The target, a bacterial glutamyl-tRNA amidotransferase or one domain of it, has the sequence: MMLHDTIKKELPEAMKARDTERLRAVRNLLAALTNEAVAKGKKPQEILTDEEVIIVVKRLSKQRKDSIAQFQDAGRTDLVVGEETELSYLQKYLPEEMNEEGVRAIIQAKKTELGISDTSGTGALMAGVMKELKGKADGGMIKKIVDEILG

The starting design, a minibinder of 74 residues, has the sequence: SSESDEEAAEEFEEVGEALENGDPETEEEQQEILQDLVTLFNLLASSVSPEMAERMARALPEYLRQLREKWRRQ

Predicted starting complex, target first:
Amino acid sequence: MMLHDTIKKELPEAMKARDTERLRAVRNLLAALTNEAVAKGKKPQEILTDEEVIIVVKRLSKQRKDSIAQFQDAGRTDLVVGEETELSYLQKYLPEEMNEEGVRAIIQAKKTELGISDTSGTGALMAGVMKELKGKADGGMIKKIVDEILG
Amino acid sequence: SSESDEEAAEEFEEVGEALENGDPETEEEQQEILQDLVTLFNLLASSVSPEMAERMARALPEYLRQLREKWRRQ
Repeated sequence: MMLHDTIKKELPEAMKARDTERLRAVRNLLAALTNEAVAKGKKPQEILTDEEVIIVVKRLSKQRKDSIAQFQDAGRTDLVVGEETELSYLQKYLPEEMNEEGVRAIIQAKKTELGISDTSGTGALMAGVMKELKGKADGGMIKKIVDEILG
Repeated sequence: SSESDEEAAEEFEEVGEALENGDPETEEEQQEILQDLVTLFNLLASSVSPEMAERMARALPEYLRQLREKWRRQ
């Protein structure tokens, strides 16, 4: 079953469980998927591919992480809990992400394979790891680690 | 198909039964539930026969009215 269909099935399940936080998360995600379809010139009810859905989920997840950082900086830990809860619902639709240690190991192995040793090779190293790490790790984290390794 | 019609009707009925056990406390919560029901109807209607979709569309307003009445009495 396509990921988009799986998300649609979450709506009746969350309603039956009377899980208001799950309902809110699913509602927001379905709206974002509809907006994405329209932005691509598709009909609002059209099913997106799994790749397209993952892009939307990653975008929403980043928005939640940004809000968490803002609330933490403002001392509003009371609001952080709600954002962390929504983030956890979004994360279950993402492919399992590698932790920083695992990503670093892959980048280091590719660096050695390609013979890259300084910052002039940043682009080549990024290109070399992206096929393997796309969808498994945040692009910002990948770039951060590449810069750390080459710097 | 008749299998899709039966699945949609069963799904909507199961949601309705779960809502009978709920007491949303604010008008905002009530409105969100009603909106979610409309959203669910639209999702299910896309997978059923035109005849079933029309029957569901005719039944939905009365069902929403009954839920509002139930919540007002509590």

The site is a mostly helical surface on which the target's L11, P12 and M15 form a nonpolar patch, bordered by the positively charged K8, K16, R18 and R27. The binder covers it with two helices. V15 from the first helix and L37, T39 and L40 from the second rest on the patch. Around them, binder E11 and E14 form salt bridges with target K16, and binder D36 forms one with target R27.

Every structure and every statement about binding here comes from computation, not measurement. Each design is made from the best design so far, and its edits, always in the binder, are kept only if predicted binding improves.

The first design combines A18→P and D36→E. A18, in the first helix, lies against target K16, while D36 touches target M15 as well as pairing with R27. Placed in the starting design, these edits shift predicted binding very unfavorably. No reliable pose emerges. Proline may disrupt the helix, or the longer glutamate may misplace the charge, but the two effects cannot be separated.

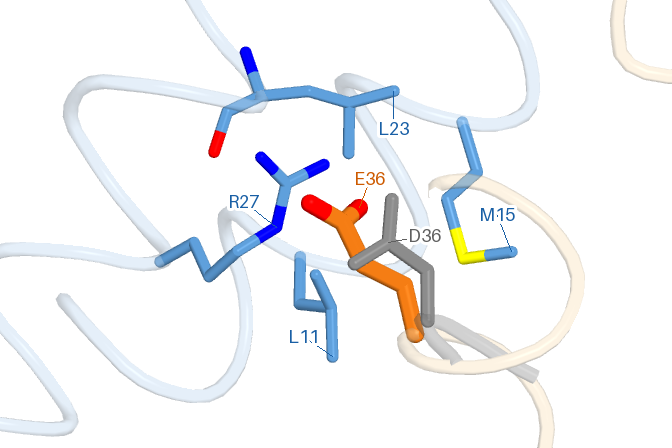
D36→E, overlaid on the earlier pose near target L11, M15, L23 and R27, with the old side chain gray, the new one orange and target residues blue. These views use one predicted model apiece and draw its polar contacts as dashes; the text goes by what most predictions agree on, which may be fewer bonds.

The next design makes E32→L and I33→V in the second helix, where E32 rests against target R27 and I33 grazes target M15. With these edits, the complex is predicted to form less readily. L32 finds no lasting partner, V33 only brushes target R18, and binder N21, L37 and T39 lose contacts. Leucine is probably a poorer neighbor for arginine than an acid is.

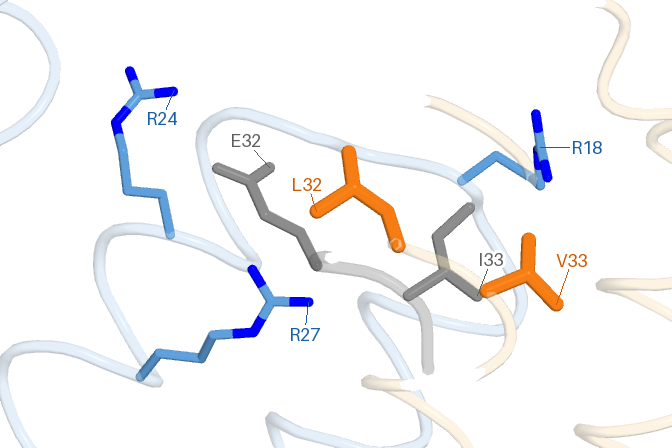
E32→L and I33→V, with target R18, R24 and R27.

L19→I changes a first-helix residue with no regular target contact, and L40→Y changes one that sits on target P12 and M15. The pair makes predicted binding stronger, and this becomes the best design so far. Y40 keeps both partners and I19 lightly touches target M15, although binder E11 loses its bridge to target K16 and binder N21 its backbone hydrogen bond to target R18. The aromatic ring plausibly covers proline and methionine better than leucine does, but I19 may also contribute. Both edits are carried forward.

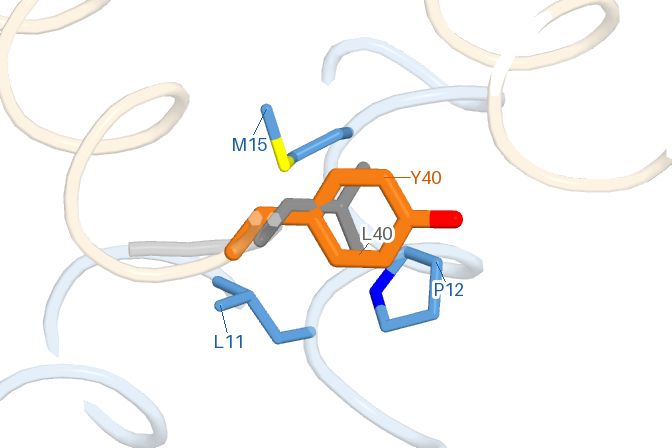
L40→Y, with target L11, P12 and M15.

A18→Y is then paired with D36→K. A18 now makes a backbone hydrogen bond to target R18 besides touching K16, and D36 still meets target M15 and R27. This variant is expected to bind far less avidly than the best design so far. It cannot be placed on the target with confidence. Lysine would bring a positive charge up to an arginine, and tyrosine may be too large for the space alanine fills.

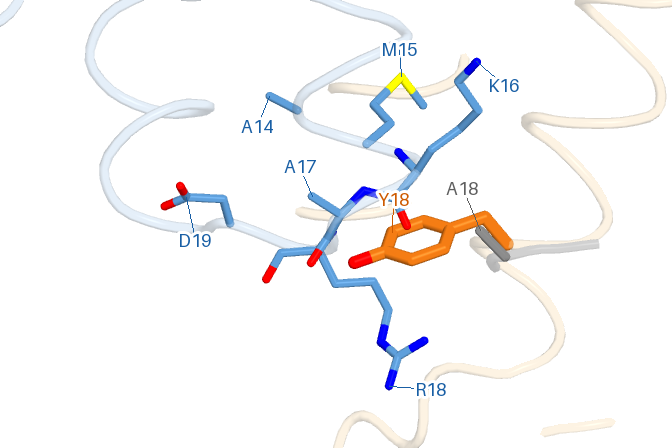
A18→Y, overlaid on the earlier pose near target M15, K16, A17 and R18.

E11→S and E14→D alter two acids of the first helix. At this stage E11 pairs with target K9 and lies on P12, while E14 pairs with target K16. With both edits included, the binder is predicted to fall far short of the best design so far. The pose shifts, leaving S11 only skimming target P12 and D14 only skimming K16. Both salt bridges are gone, presumably because serine lacks the charge and aspartate the reach.

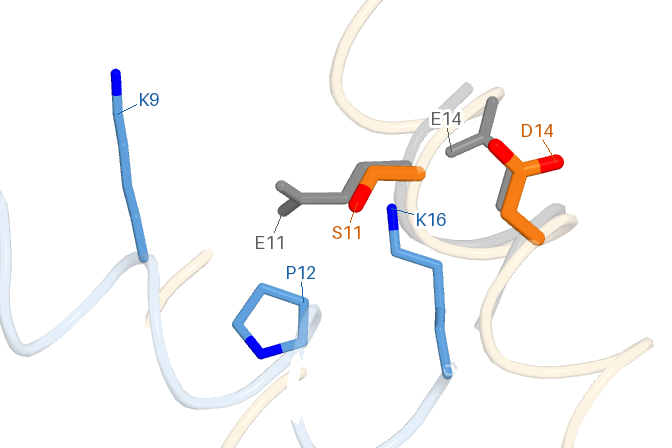
E11→S and E14→D, with target K9, P12 and K16.

Another design joins E11→L to A18→E, replacing the partner of target K9 and P12 and the alanine beside target K16 and R18. These edits seem to diminish predicted affinity greatly. The modelled complex has no dependable arrangement. Leucine cannot form a salt bridge, and glutamate may crowd position 18 despite the positive charges nearby.

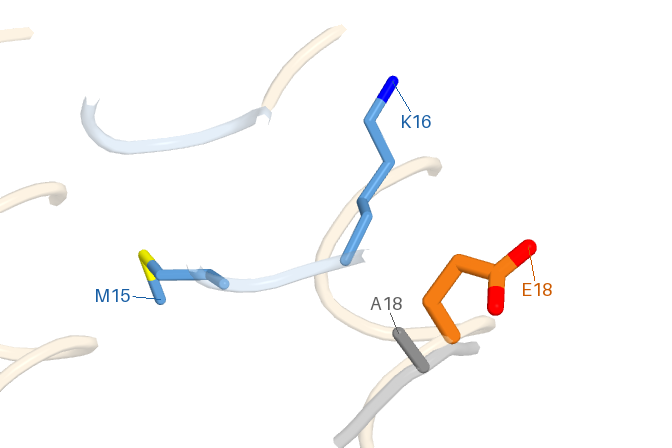
A18→E, with target M15 and K16.

A18→F changes the same alanine, this time with L43→F in the second helix, where leucine contacts target K8 and L11. Introduced into the best design so far, the two edits shift computed binding sharply for the worse. No convincing pose is found. Either ring could be too bulky to let its helix settle against the target.

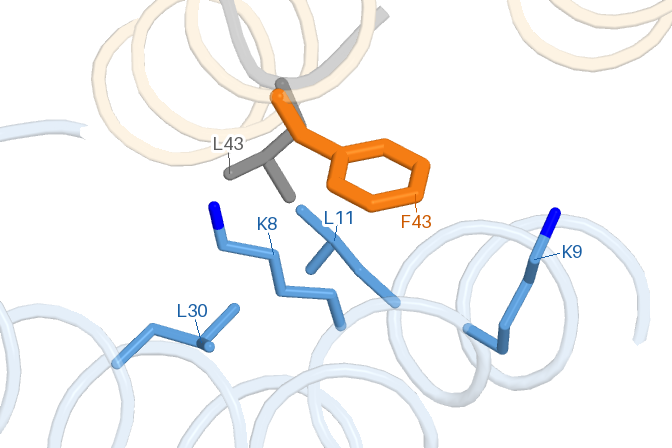
L43→F, with target K8, K9, L11 and L30.

G22→D and S46→L lie at the margins: G22, in a loop, grazes target R18, and S46, in the second helix, grazes target K8. After these edits, the modelled complex forms less readily. D22 rests against target R18, L46 reaches target Q45, and binder N21 regains its backbone hydrogen bond to target R18. However, binder A18 loses its own bond to that arginine, and binder L43 leaves target L11. The new peripheral contacts may come at the expense of a better central fit.

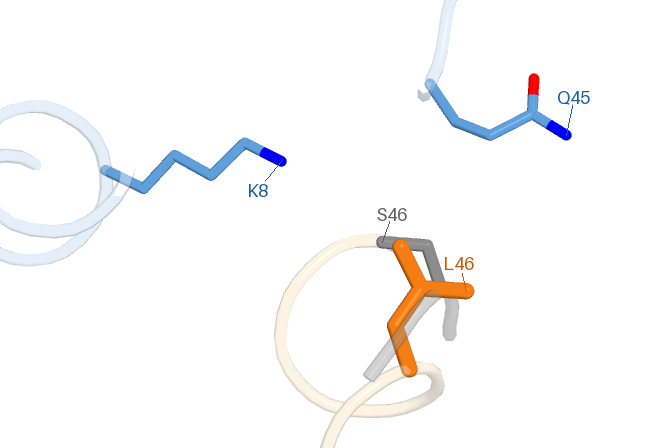
S46→L, with target K8 and Q45.

E32→H and L37→P both fall in the second helix, where E32 now only brushes target R27 and L37 lies against target M15. They make predicted binding much weaker. The binder's placement becomes uncertain. Proline is a likely cause, since it removes a backbone hydrogen bond within a binding helix, though the loss of the acid may add to the effect.

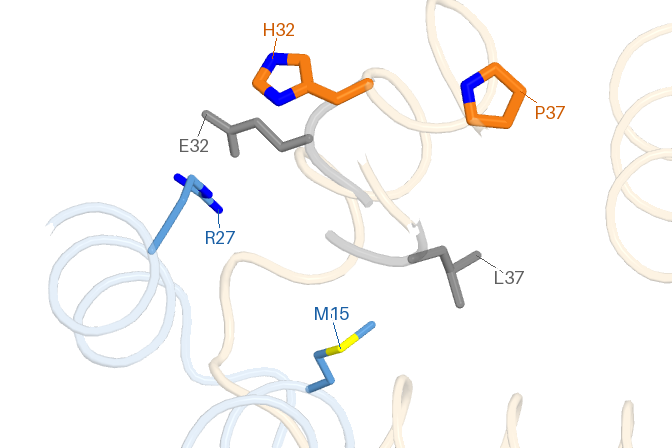
L37→P and E32→H, overlaid on the earlier pose near target M15 and R27.

E11→Q puts an amide in place of the acid that pairs with target K9, while A18→M lengthens the side chain beside target K16. The variant is expected to bind much less avidly than the best design so far. There is no trustworthy pose to inspect. Glutamine keeps the length of glutamate without its charge, and even flexible methionine may need more room than position 18 offers.

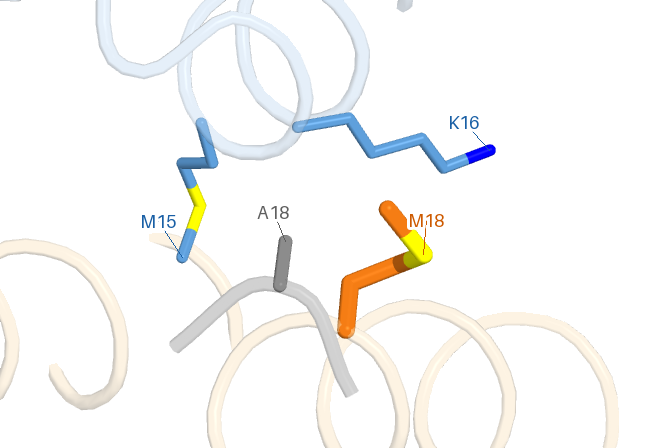
A18→M, with target M15 and K16.

E11→T and L43→V put short, branched side chains where glutamate meets target K9 and P12 and leucine meets target K8 and L11. Carrying both, the binder is predicted to underperform the best design so far by a wide margin. T11 retains only target P12, and V43 only target K8. Binder D36 gains contact with target L23, and binder Y40 with target L11, but these apparently do not make up for the lost salt bridge and the smaller side chain at 43.

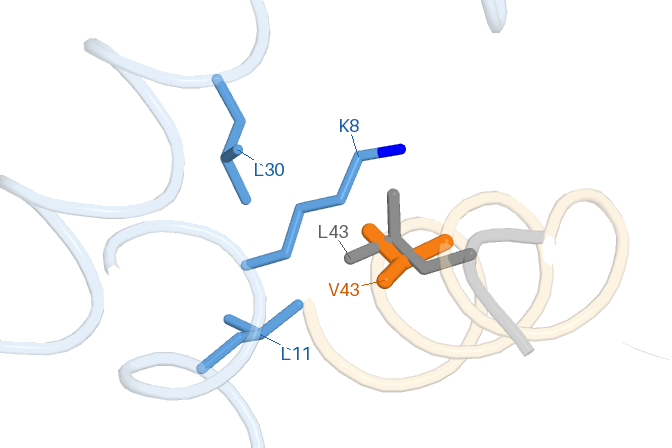
L43→V, with target K8, L11 and L30.

E11→D shortens the acid beside target K9 and P12, and N21→D adds a charge where the first helix lightly touches target R18. With this pair, the complex is computed to form less readily. D11 pairs with target K16 instead, but sits near the like charge of target E13, while D21 still only grazes R18. The penalty is smaller than in the designs that neutralize position 11, which suggests that its charge matters, although the accompanying edits differ.

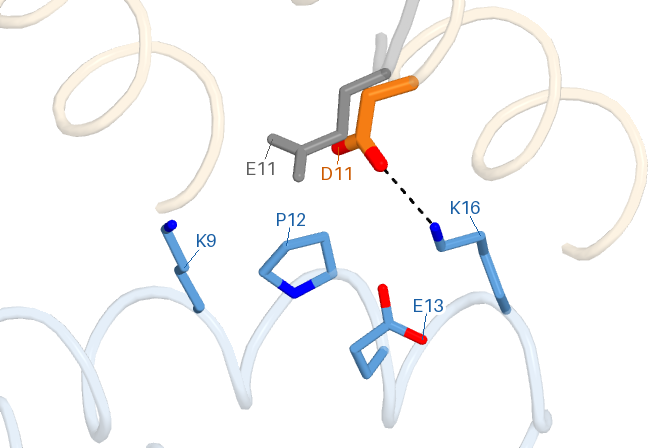
E11→D, with target K9, P12, E13 and K16.

L37→I and Y40→N act over the nonpolar patch, where both old residues contact target M15 and Y40 also covers P12. They make modelled binding far weaker. I37 scarcely reaches target M15, and binder L43 loses target L11. N40 keeps both partners of the tyrosine, but a small polar amide probably buries them less effectively. Touching the same residues need not mean interacting equally well.

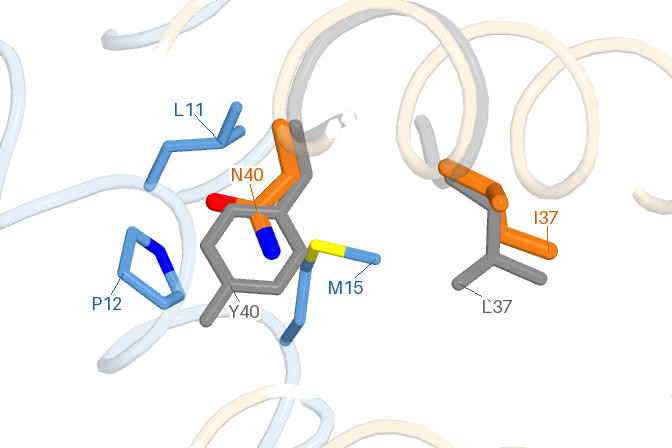
Y40→N and L37→I, with target L11, P12 and M15.

A18→W and D36→L replace the alanine beside target K16 and R18 and the aspartate beside target M15 and R27. Together they appear to reduce computed affinity severely. No well-defined complex results. Leucine cannot pair with arginine, and tryptophan would worsen any crowding at position 18.

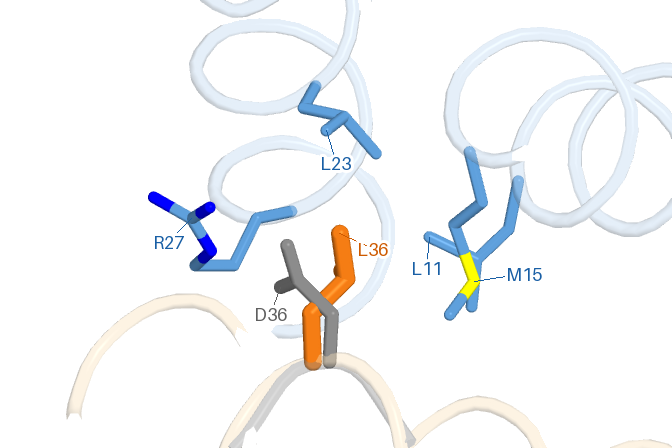
D36→L, overlaid on the earlier pose near target L11, M15, L23 and R27.

N21→H, at a residue that brushes target R18, is combined with D36→E, at the partner of target M15 and R27. In the best design so far, these edits cause a large unfavorable shift in predicted binding. Again the pose is unresolved. Since this happens in both designs containing E36, the site may require the short reach of aspartate as well as its charge, though neither design isolates that edit.

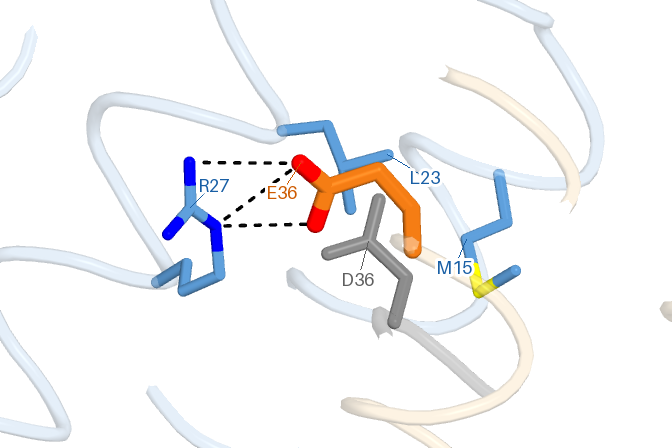
D36→E, with target M15, L23 and R27.

D23→E, in a loop, and P61→A, in the third helix, change residues that make no sustained contact with the target. Upon these edits, the complex is predicted to form far less readily. Neither new residue engages the target. Binder E32 settles against target R27 and binder L43 leaves target L11, but the contacts do not explain so large an effect.

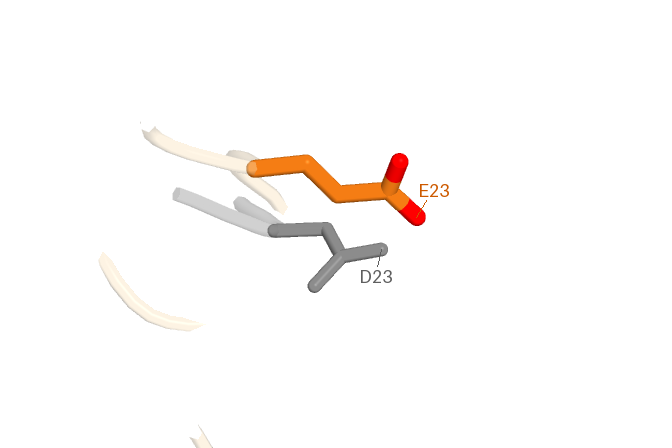
D23→E, with no target residue near enough to be drawn.

E32→D shortens an acid that only skims target R27, and L43→I moves the branch point of the side chain lying on target K8 and L11. These edits make predicted binding stronger, and both are kept in the new best design so far. D32 lies against target R27 and forms a salt bridge with it, while I43 retains only target K8. The added bridge is a plausible source of the gain, though isoleucine may share the credit. Contact between position 43 and target L11 is evidently dispensable here.

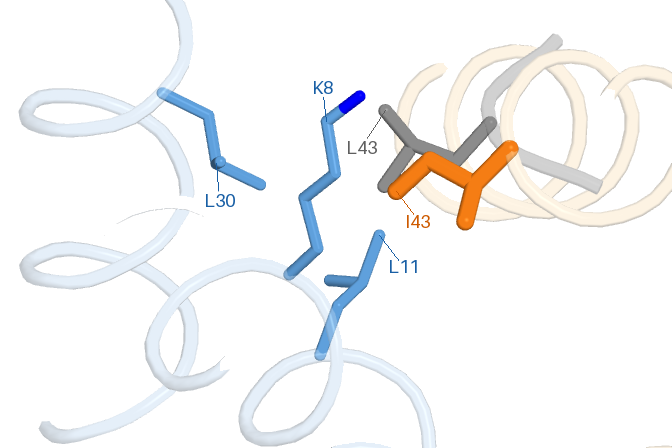
L43→I, with target K8, L11 and L30.

V15→A trims a first-helix residue nestled among target P12, M15 and K16, and N21→K changes one that grazes target R18. This variant is expected to bind less avidly than the best design so far. A15 reaches only target M15, and K21 remains at the fringe of R18. Binder E11 moves from target P12 to a bridge with K16, and binder I19 closes onto target M15. These adjustments probably fail to replace the packing of valine, and lysine near arginine may carry a cost of its own.

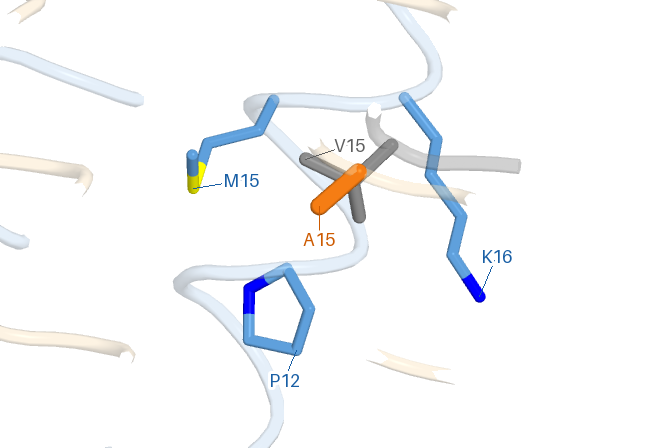
V15→A, with target P12, M15 and K16.

The best design overall carries L19→I, E32→D, L40→Y and L43→I. Its interface is modelled with confidence, and it is predicted to bind far better than the starting design. Its sequence is: SSESDEEAAEEFEEVGEAIENGDPETEEEQQDILQDLVTYFNILASSVSPEMAERMARALPEYLRQLREKWRRQ

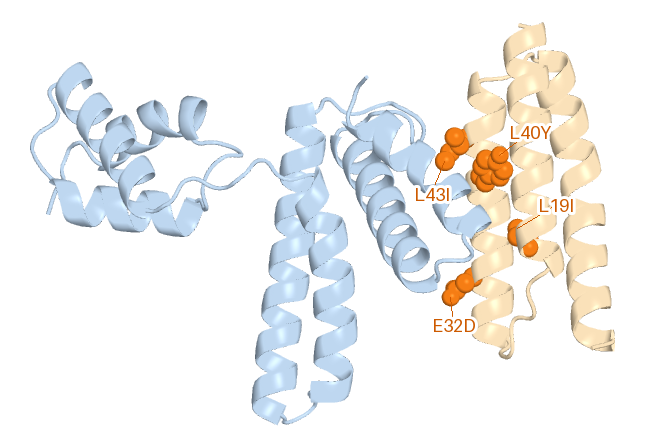
The whole final complex, with the target pale blue, the binder pale orange and the side chains that differ from the start shown as orange spheres.

For this target, the predictions favor close nonpolar packing surrounded by well-placed acids. At the center, binder V15, L37 and an aromatic Y40 cover target M15, with V15 and Y40 also covering P12. Binder T39 meets target L11, and I43 lies along target K8. Position 18 appears to need a small residue that suits a helix, with alanine fitting against target K16 and allowing a backbone hydrogen bond to R18.

At the rim, the predictions favor acids of particular lengths. Aspartates at binder positions 32 and 36 both pair with target R27, which binder Q35 also touches, and glutamate at 14 reaches target K16. Glutamate is also favored at 11, although in the best design it rests on target P12 without a salt bridge.

Because the edits come in pairs, each of these preferences is an inference. With that limit, the predictions argue against proline within the binding helices, bulk at 18, smaller side chains at 15 or 40, loss of the acid at 11 or 32, and replacement of the aspartate at 36.